Scientist: An aspartate on a helix stands out at this site on the Bacillota ribosomal processing cysteine protease Prp, because all three binding loops of our nanobody reach it.

The target is: MVKVKVERSHKEIVTIKIFDHAGYADAGQDLVCAGVSSISVGMMNALDLLVPETCIFQLKEAYVEIKTKQSNEKTLLLLEGMLVQLKTLQESYSSYITINDQEV

The starting nanobody is: QVQLVESGGGVVQPGRSLRLSCAASGFNSDILWIGWYRQAPGKQRELVARIDLILDTINYADSVKGRFTISRDNSKNTMYLQMNSLKPEDTAVYYCAARNRIGGEGIYTYWGQGTQVTVSS

Backbone model:
Amino acid sequence: MVKVKVERSHKEIVTIKIFDHAGYADAGQDLVCAGVSSISVGMMNALDLLVPETCIFQLKEAYVEIKTKQSNEKTLLLLEGMLVQLKTLQESYSSYITINDQEV
Amino acid sequence: QVQLVESGGGVVQPGRSLRLSCAASGFNSDILWIGWYRQAPGKQRELVARIDLILDTINYADSVKGRFTISRDNSKNTMYLQMNSLKPEDTAVYYCAARNRIGGEGIYTYWGQGTQVTVSS
């Protein structure tokens, strides 16, 4: 099961973490892992190109973290868009991905 | 192996021009952007200009807009920074930099060794 943790401060996204990629157990898990990877990799490249130096990225085995370094309106809009994409995927694969979105 | 080598730095009077060159080798097709950063004494390294290779756009720091021009000659694998109307505030070590496209290989920024630009009377 893919786990997404969103942390907010004063309603603004400050961190998105994606982790706990289970190994390929069946076709549904493979599709969710590919979809999550496309969304996260594509958004990291988009953030680096469109709003450079506003986020810090960390990539490890089965772990992606996007953290705001200097928040602005455009950066936050792109991050909310990323969250919408993840939630859209979750609607189709609700047993394969969890999203926890909380104020910290 | 990616290598970036800067040249063209020097000492000039205010109002004069310099042209920096960055010779690149070892690149593959996985480069997201290439550009110039600078670091003045006692300050953090800052973006000067860069070319986004996916979007084909050019971005400049506000402090250099209208004075500096970044360009690239693909036939020579060389990037340039034309620096006009130089000011004492432009005094810094100038670095050529390149960023890989984020993907399965991780996130890497490649840096040159730097070239000194000094603007003083």
């Amino acid at each position: 099961m893919v786990k997404v943790k969103v942390e907010r401060s004063h309603k603004e996204i400050v961190t998105i973490k994606i982790f706990d990629h289970a190994g390929y157990a069946d076709a549904g898990q493979d599709l969710v892992c590919a979809g999550v990877s496309s969304i996260s990799v594509g958004m990291m490249n988009a953030l680096d190109l469109l709003v450079p130096e506003t986020c810090i990225f960390q990539l490890k085995e089965a772990y992606v973290e996007i953290k705001t370094k200097q928040s602005n309106e455009k950066t936050l809009l792109l991050l909310e868009g990323m969250l919408v994409q993840l939630k859209t995927l979750q609607e189709s694969y609700s047993s394969y991905i969890t999203i926890n979105d909380q104020e910290v | 192996q990616v290598q970036l080598v800067e040249s063209g730095g020097g000492v000039v009077q205010p109002g004069r021009s310099l042209r920096l060159s960055c010779a690149a080798s070892g690149f593959n097709s996985d480069i997201l952007w290439i550009g110039w950063y600078r670091q003045a004494p006692g300050k953090q390294r800052e973006l000067v200009a860069r070319i986004d290779l996916i979007l084909d756009t050019i971005n400049y720091a506000d402090s250099v807009k209208g004075r500096f021009t970044i360009s690239r000659d693909n036939s020579k694998n060389t990037m340039y920074l034309q620096m006009n109307s130089l000011k004492p505030e432009d005094t810094a070590v100038y670095y050529c930099a390149a960023r890989n496209r984020i993907g399965g290989e991780g996130i890497y920024t490649y840096w040159g060794q730097g070239t000194q630009v000094t603007v003083s009377s």

How do they meet?

Colleague: Every structure and binding effect here is computed, and none is measured. Numbering runs sequentially along each chain, without an antibody scheme. That aspartate, the target's Asp48, takes a hydrogen bond from the binder's Trp33, a salt bridge from Arg99 and a hydrogen bond to its backbone from Arg50. Nearby, CDR1 and CDR2 cover the target's Leu49, while CDR3 lies against its hydrophobic Met44, Phe57 and Leu59. This design is our first baseline.

Scientist: In CDR3, Ile102 contacts the target's Met44, Asn45 and Phe57, and Ile107 its Phe57 and Leu59. Is I102G/I107N expected to keep, gain or lose binding?

Colleague: It is likely to lose binding. No reliable pose emerges, so I can only infer that stripping two hydrophobic side chains from that patch is costly.

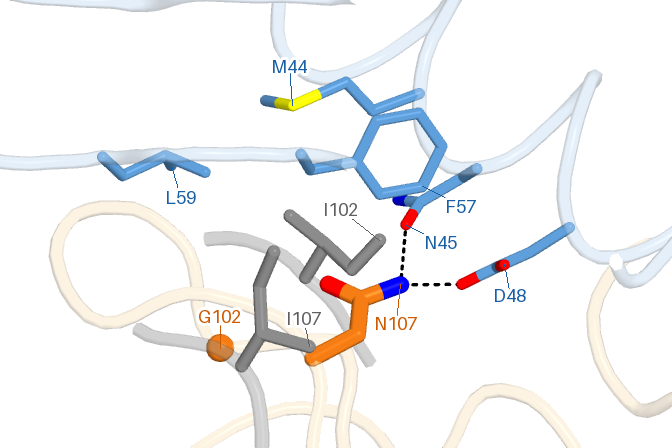
I102G/I107N beside target Met44, Asn45, Phe57 and Leu59, with old side chains gray, new ones orange and target residues blue. In every panel, a dashed line is a polar contact in that particular model; the text follows the consensus of the predictions, so the two can differ.

Scientist: Evaluate R50F/R101Y. Arg50 in CDR2 bonds to the target's Asp48 backbone and touches Pro52, while Arg101 in CDR3 grazes its Asn45.

Colleague: Predicted affinity decreases, and the binder's placement is uncertain. Phenylalanine cannot supply arginine's hydrogen bond, but either edit could be responsible.

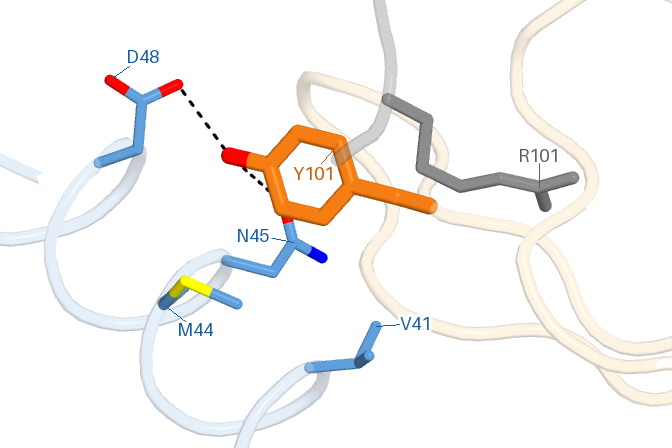
R101Y near target Val41, Met44, Asn45 and Asp48.

Scientist: Asp52 and Ile54 in CDR2 both rest against the target's Leu49. Would you classify binding with D52N/I54L as increased, decreased or unchanged?

Colleague: Increased, in the prediction, making this the baseline. Both new residues still touch Leu49. A neutral amide may suit that greasy neighbour better than a charge does, or leucine may fit more comfortably.

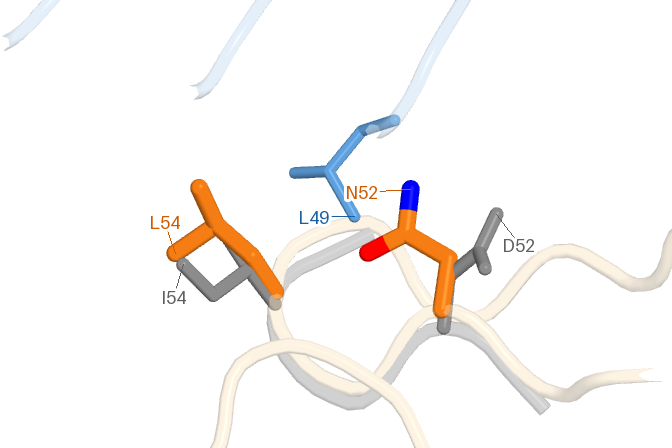
D52N/I54L beside target Leu49.

Scientist: How would you describe the impact of L32R? Leu32 in CDR1 lies against the target's Asp48 and Leu49.

Colleague: Positive, by the prediction, so it carries forward. Arg32 keeps only the Leu49 contact. The binder's framework Leu47 now meets the target's Glu53, while Ile102 stops packing against Asn45. Positive charge may suit this acidic neighbourhood, though no new salt bridge appears.

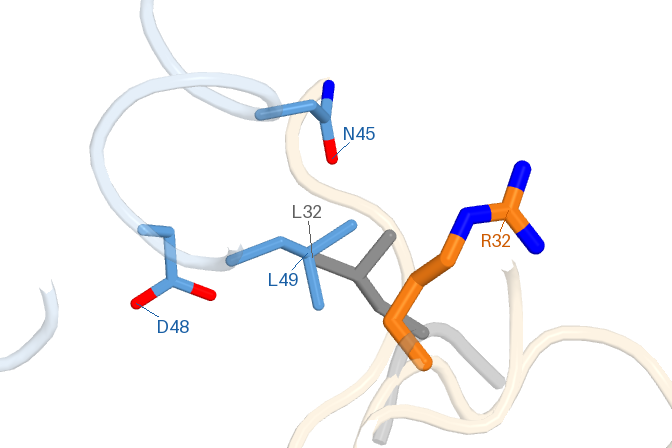
L32R near target Asn45, Asp48 and Leu49.

Scientist: Our Ile102 now touches the target's Met44, Asp48 and Phe57, and Ile107 still covers Phe57 and Leu59. If I introduce I102G/I107V, does binding go down?

Colleague: Yes, predicted binding drops sharply, with no dependable pose. Valine keeps position 107 hydrophobic, which casts suspicion on the glycine, although this pair cannot separate them.

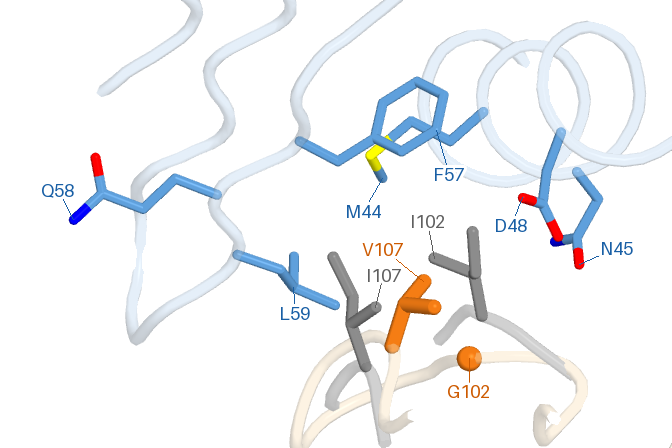
I102G/I107V laid onto the earlier design's pose, near target Met44, Asp48, Phe57 and Leu59.

Scientist: In CDR3, Arg101 only brushes the target's Asn45, and Gly103 its Val41 and Leu59. Should R101T/G103W keep, gain or lose binding?

Colleague: It is expected to lose binding. Thr101 skims Asn45 and Trp103 hardly reaches Val41. Our Ile102 regains packing with Asn45, but Leu47 loses contact with the target's Pro52. The tryptophan seems to add bulk for little return, and the lost charge may also matter.

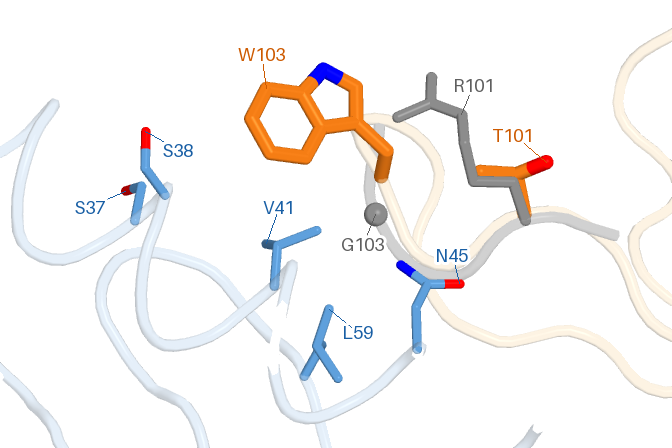
R101T/G103W near target Ser37, Val41, Asn45 and Leu59.

Scientist: Evaluate R101I alone, replacing that same arginine at the edge of the target's Asn45.

Colleague: Computed affinity decreases. Ile101 is just as peripheral, and our Ile102 gains packing with Asn45, so the contacts don't explain it. Arginine might contribute through longer-range attraction or by suiting an exposed position.

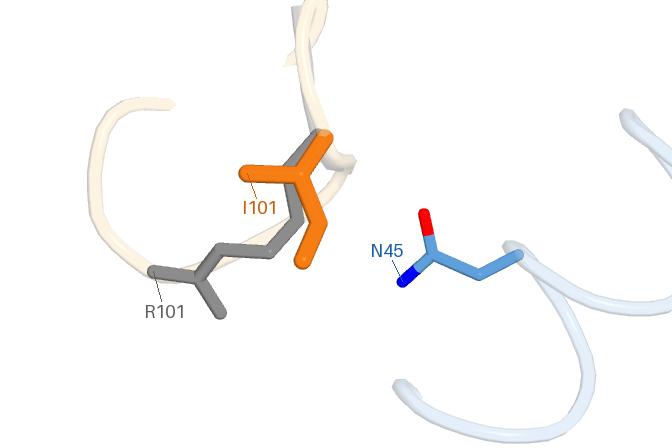
R101I beside target Asn45.

Scientist: How would you classify I102Y? The isoleucine sits against the target's Met44, Asp48 and Phe57, with a backbone hydrogen bond to Asn45.

Colleague: Predicted binding is greatly decreased. Tyr102 keeps those contacts and adds packing with Asn45, but our Ile107 loses the target's Phe57 and our Leu47 its Pro52. The larger ring probably displaces other parts of the interface.

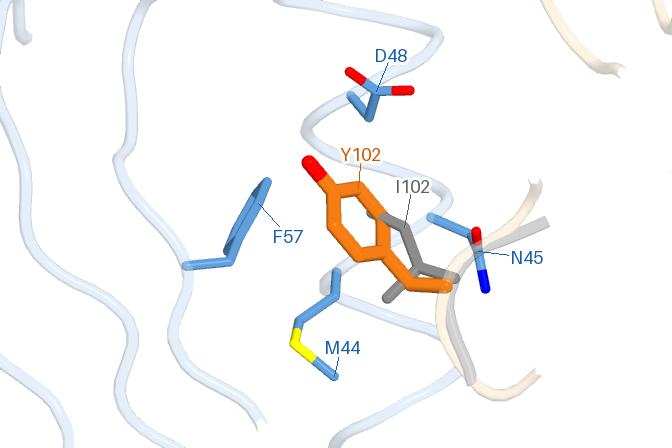
I102Y among target Met44, Asn45, Asp48 and Phe57.

Scientist: What is the impact of I102N, in that same spot by the target's Met44 and Phe57?

Colleague: Strongly negative in the prediction, and the candidate has no trustworthy pose. Asparagine is near isoleucine in size, but burying its amide against hydrophobic residues would likely sacrifice hydrogen bonds to water without replacing them.

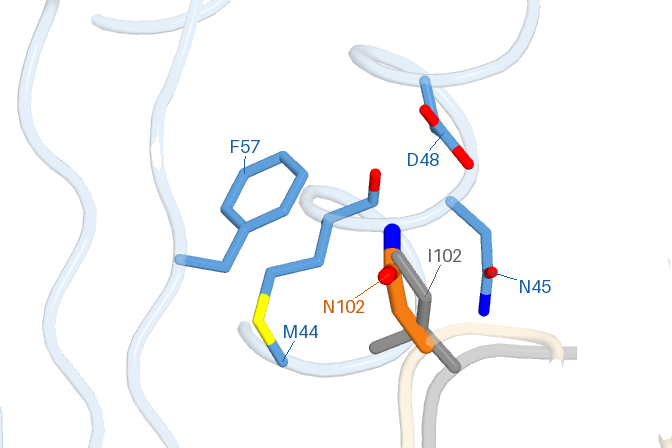
I102N among target Met44, Asn45, Asp48 and Phe57.

Scientist: Our Gly103 scarcely reaches the target's Val41 and Leu59. If I introduce G103T, does binding go down?

Colleague: No, it is predicted to go up, and this becomes the baseline. Thr103 touches the same pair just as lightly, and our Arg32 loses its packing with Leu49, so contacts offer no explanation. Threonine may steady the loop by restricting a backbone that glycine leaves flexible.

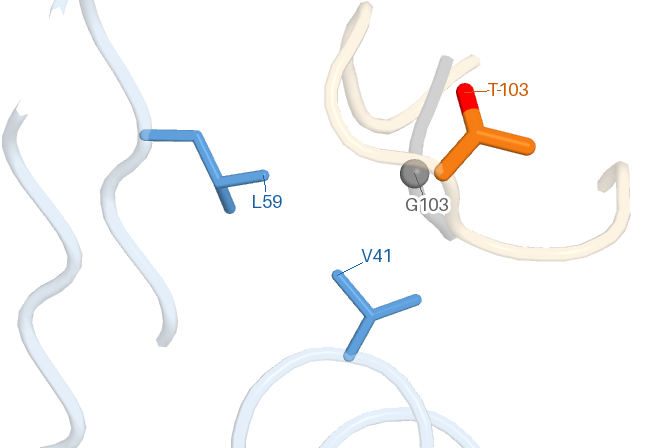
G103T near target Val41 and Leu59.

Scientist: Our Ile102 now nestles among the target's Met44, Asn45, Asp48 and Phe57. Is I102L expected to keep, gain or lose binding?

Colleague: It is expected to lose a great deal, and no convincing pose remains. Leucine matches isoleucine in size and greasiness but branches one carbon farther out, which suggests that shape matters here.

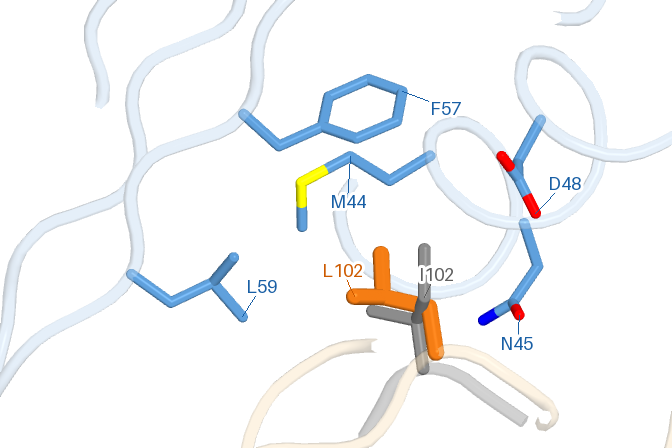
I102L among target Met44, Asn45, Asp48 and Phe57.

Scientist: Evaluate N59F/G104L. Asn59 in CDR2 contacts the target's Pro52, and Gly104 in CDR3 grazes its Val41 and Leu59.

Colleague: Modelled affinity increases, and both edits join the baseline. Phe59 lies against Pro52, and Leu104 makes a fuller contact with Val41. Aromatic rings often pair well with proline, and leucine offers valine a hydrophobic partner, so either or both could help.

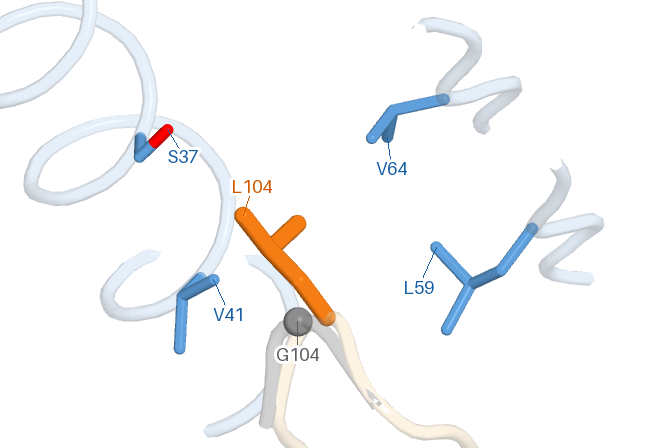
G104L near target Ser37, Val41, Leu59 and Val64.

Scientist: Classify I102G by itself, at the side chain touching the target's Met44, Asn45, Asp48 and Phe57.

Colleague: Computed binding is greatly decreased. Gly102 retains only the backbone hydrogen bond to Asn45, and our Ile107 comes off the target's Leu59. That bond apparently cannot make up for the missing side-chain packing.

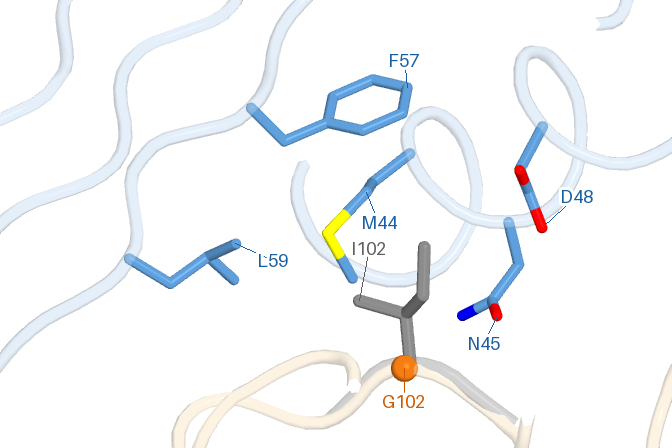
I102G among target Met44, Asn45, Asp48, Phe57 and Leu59.

Scientist: How would you describe N52D/G106E? Our Asn52 rests on the target's Leu49, and Gly106 in CDR3 skims its Leu59.

Colleague: Negative for predicted binding. Both contacts persist, and our Arg50 even gains a hydrogen bond to the Leu49 backbone. Placing carboxylates beside leucines may be the cost. That fits the earlier gain involving D52N, though neither candidate isolates position 52.

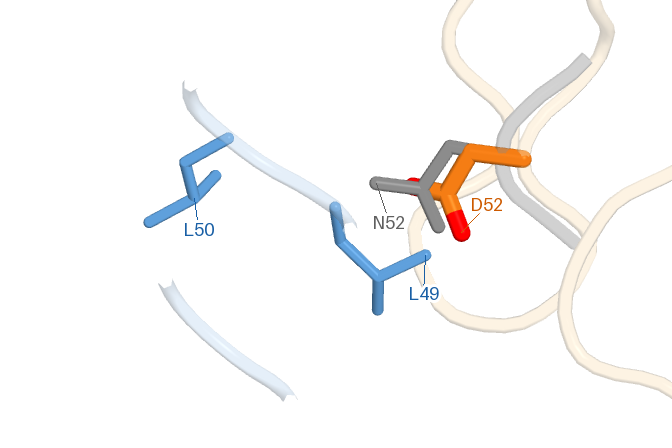
N52D beside target Leu49 and Leu50.

Scientist: Trp33 in CDR1 hydrogen-bonds to the target's Asp48 and leans on Leu49. If I introduce W33N, does binding go down?

Colleague: Yes, it drops steeply in the prediction. Asn33 still bonds to Asp48 but leaves Leu49. Our framework Tyr37 also loses packing with the target's Glu53, and Arg50 with Pro52. The broad indole ring probably helps seat this whole face.

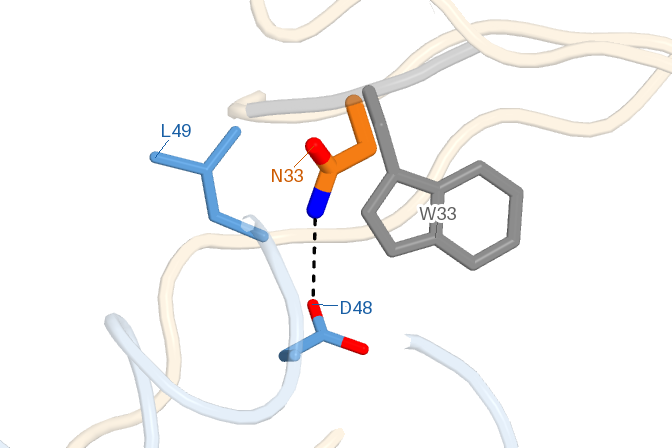
W33N beside target Asp48 and Leu49.

Scientist: Our Arg50 now forms a salt bridge with the target's Asp48, bonds to its backbone and touches Pro52. Should R50H keep, gain or lose binding?

Colleague: A large loss is expected. His50 makes no lasting contact with the target, presumably because it is shorter and mostly uncharged.

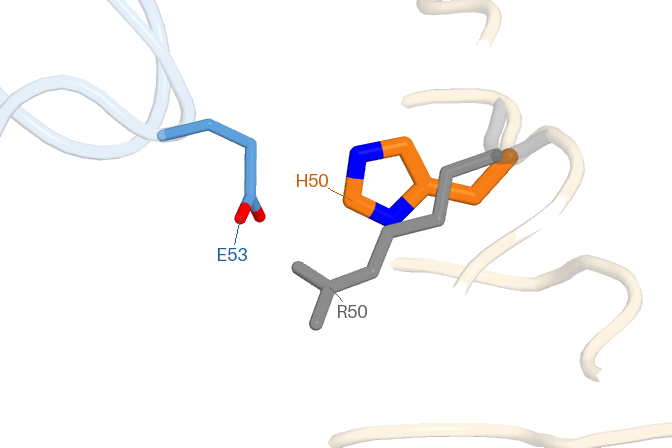
R50H with target Glu53, the old binder laid onto the new pose.

Scientist: Evaluate T103F, where our threonine lightly touches the target's Val41 and Leu59.

Colleague: Predicted affinity decreases, although Phe103 settles against Val41. The added contact doesn't account for that. Perhaps a compact, branched residue shapes this loop better than either glycine or a large ring.

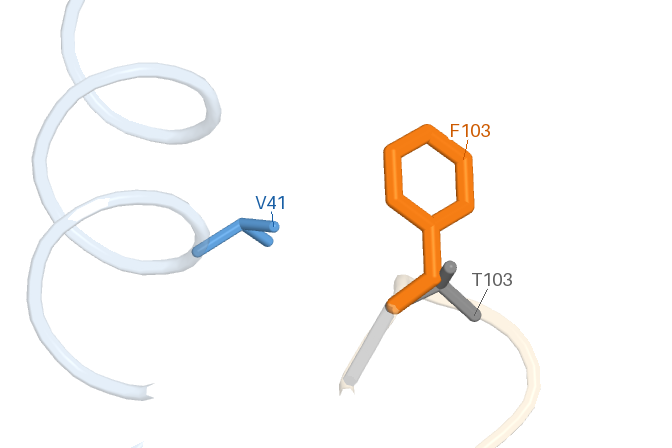
T103F beside target Val41.

Scientist: Classify R50F alone, replacing the arginine that engages the target's Asp48 and Pro52.

Colleague: Modelled binding is decreased. Phe50 contacts Leu49 and Pro52 but has neither polar link to Asp48. That packing may partly compensate, which would explain a milder loss than with histidine.

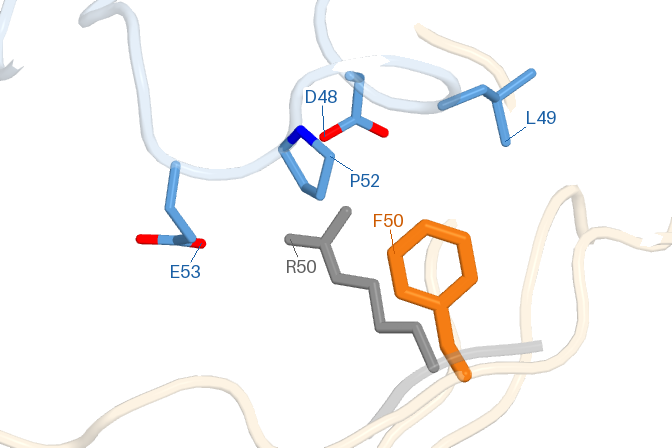
R50F near target Asp48, Leu49, Pro52 and Glu53.

Scientist: Which candidate ranks best overall?

Colleague: The one carrying L32R/D52N/I54L/N59F/G103T/G104L. It is predicted to bind far better than the start, and its interface is modelled with confidence.

Its sequence is: QVQLVESGGGVVQPGRSLRLSCAASGFNSDIRWIGWYRQAPGKQRELVARINLLLDTIFYADSVKGRFTISRDNSKNTMYLQMNSLKPEDTAVYYCAARNRITLEGIYTYWGQGTQVTVSS

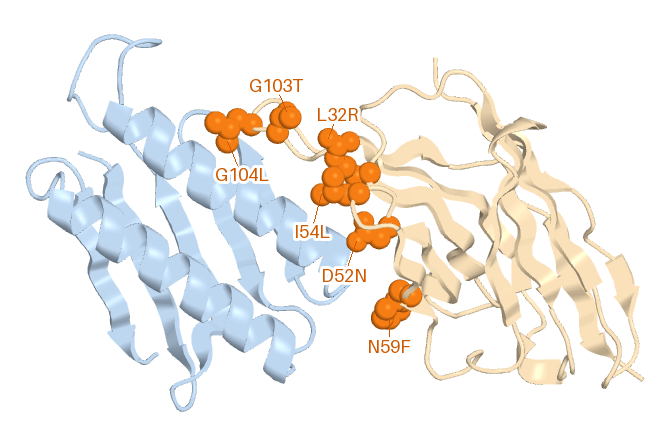
The whole final complex, with the target pale blue, the binder pale orange and side chains that differ from the start as orange spheres.

Scientist: So what does this target want from a binder?

Colleague: The predictions favor surrounding its Asp48 with the binder's Trp33, Arg50 and Arg99, and filling the spot by its Met44 and Phe57 with isoleucine at 102. Beside that, our Ile107 covers the target's Phe57 and Leu59, while framework Tyr37 and Leu47 meet its Glu53.

Around this core, they favor the binder's uncharged Asn52 and Leu54 against the target's Leu49, and hydrophobic Phe59 and Leu104 against its Pro52 and Val41, each supported only as a pair. They also prefer arginine at binder positions 32 and 101, and threonine at 103.

They argue against shrinking Trp33, trading Arg50 for a ring, putting an aromatic at 103 and, more tentatively, placing acids beside the target's leucines. Above all, they favor leaving Ile102 alone, since smaller, larger, polar and differently branched replacements all fare far worse.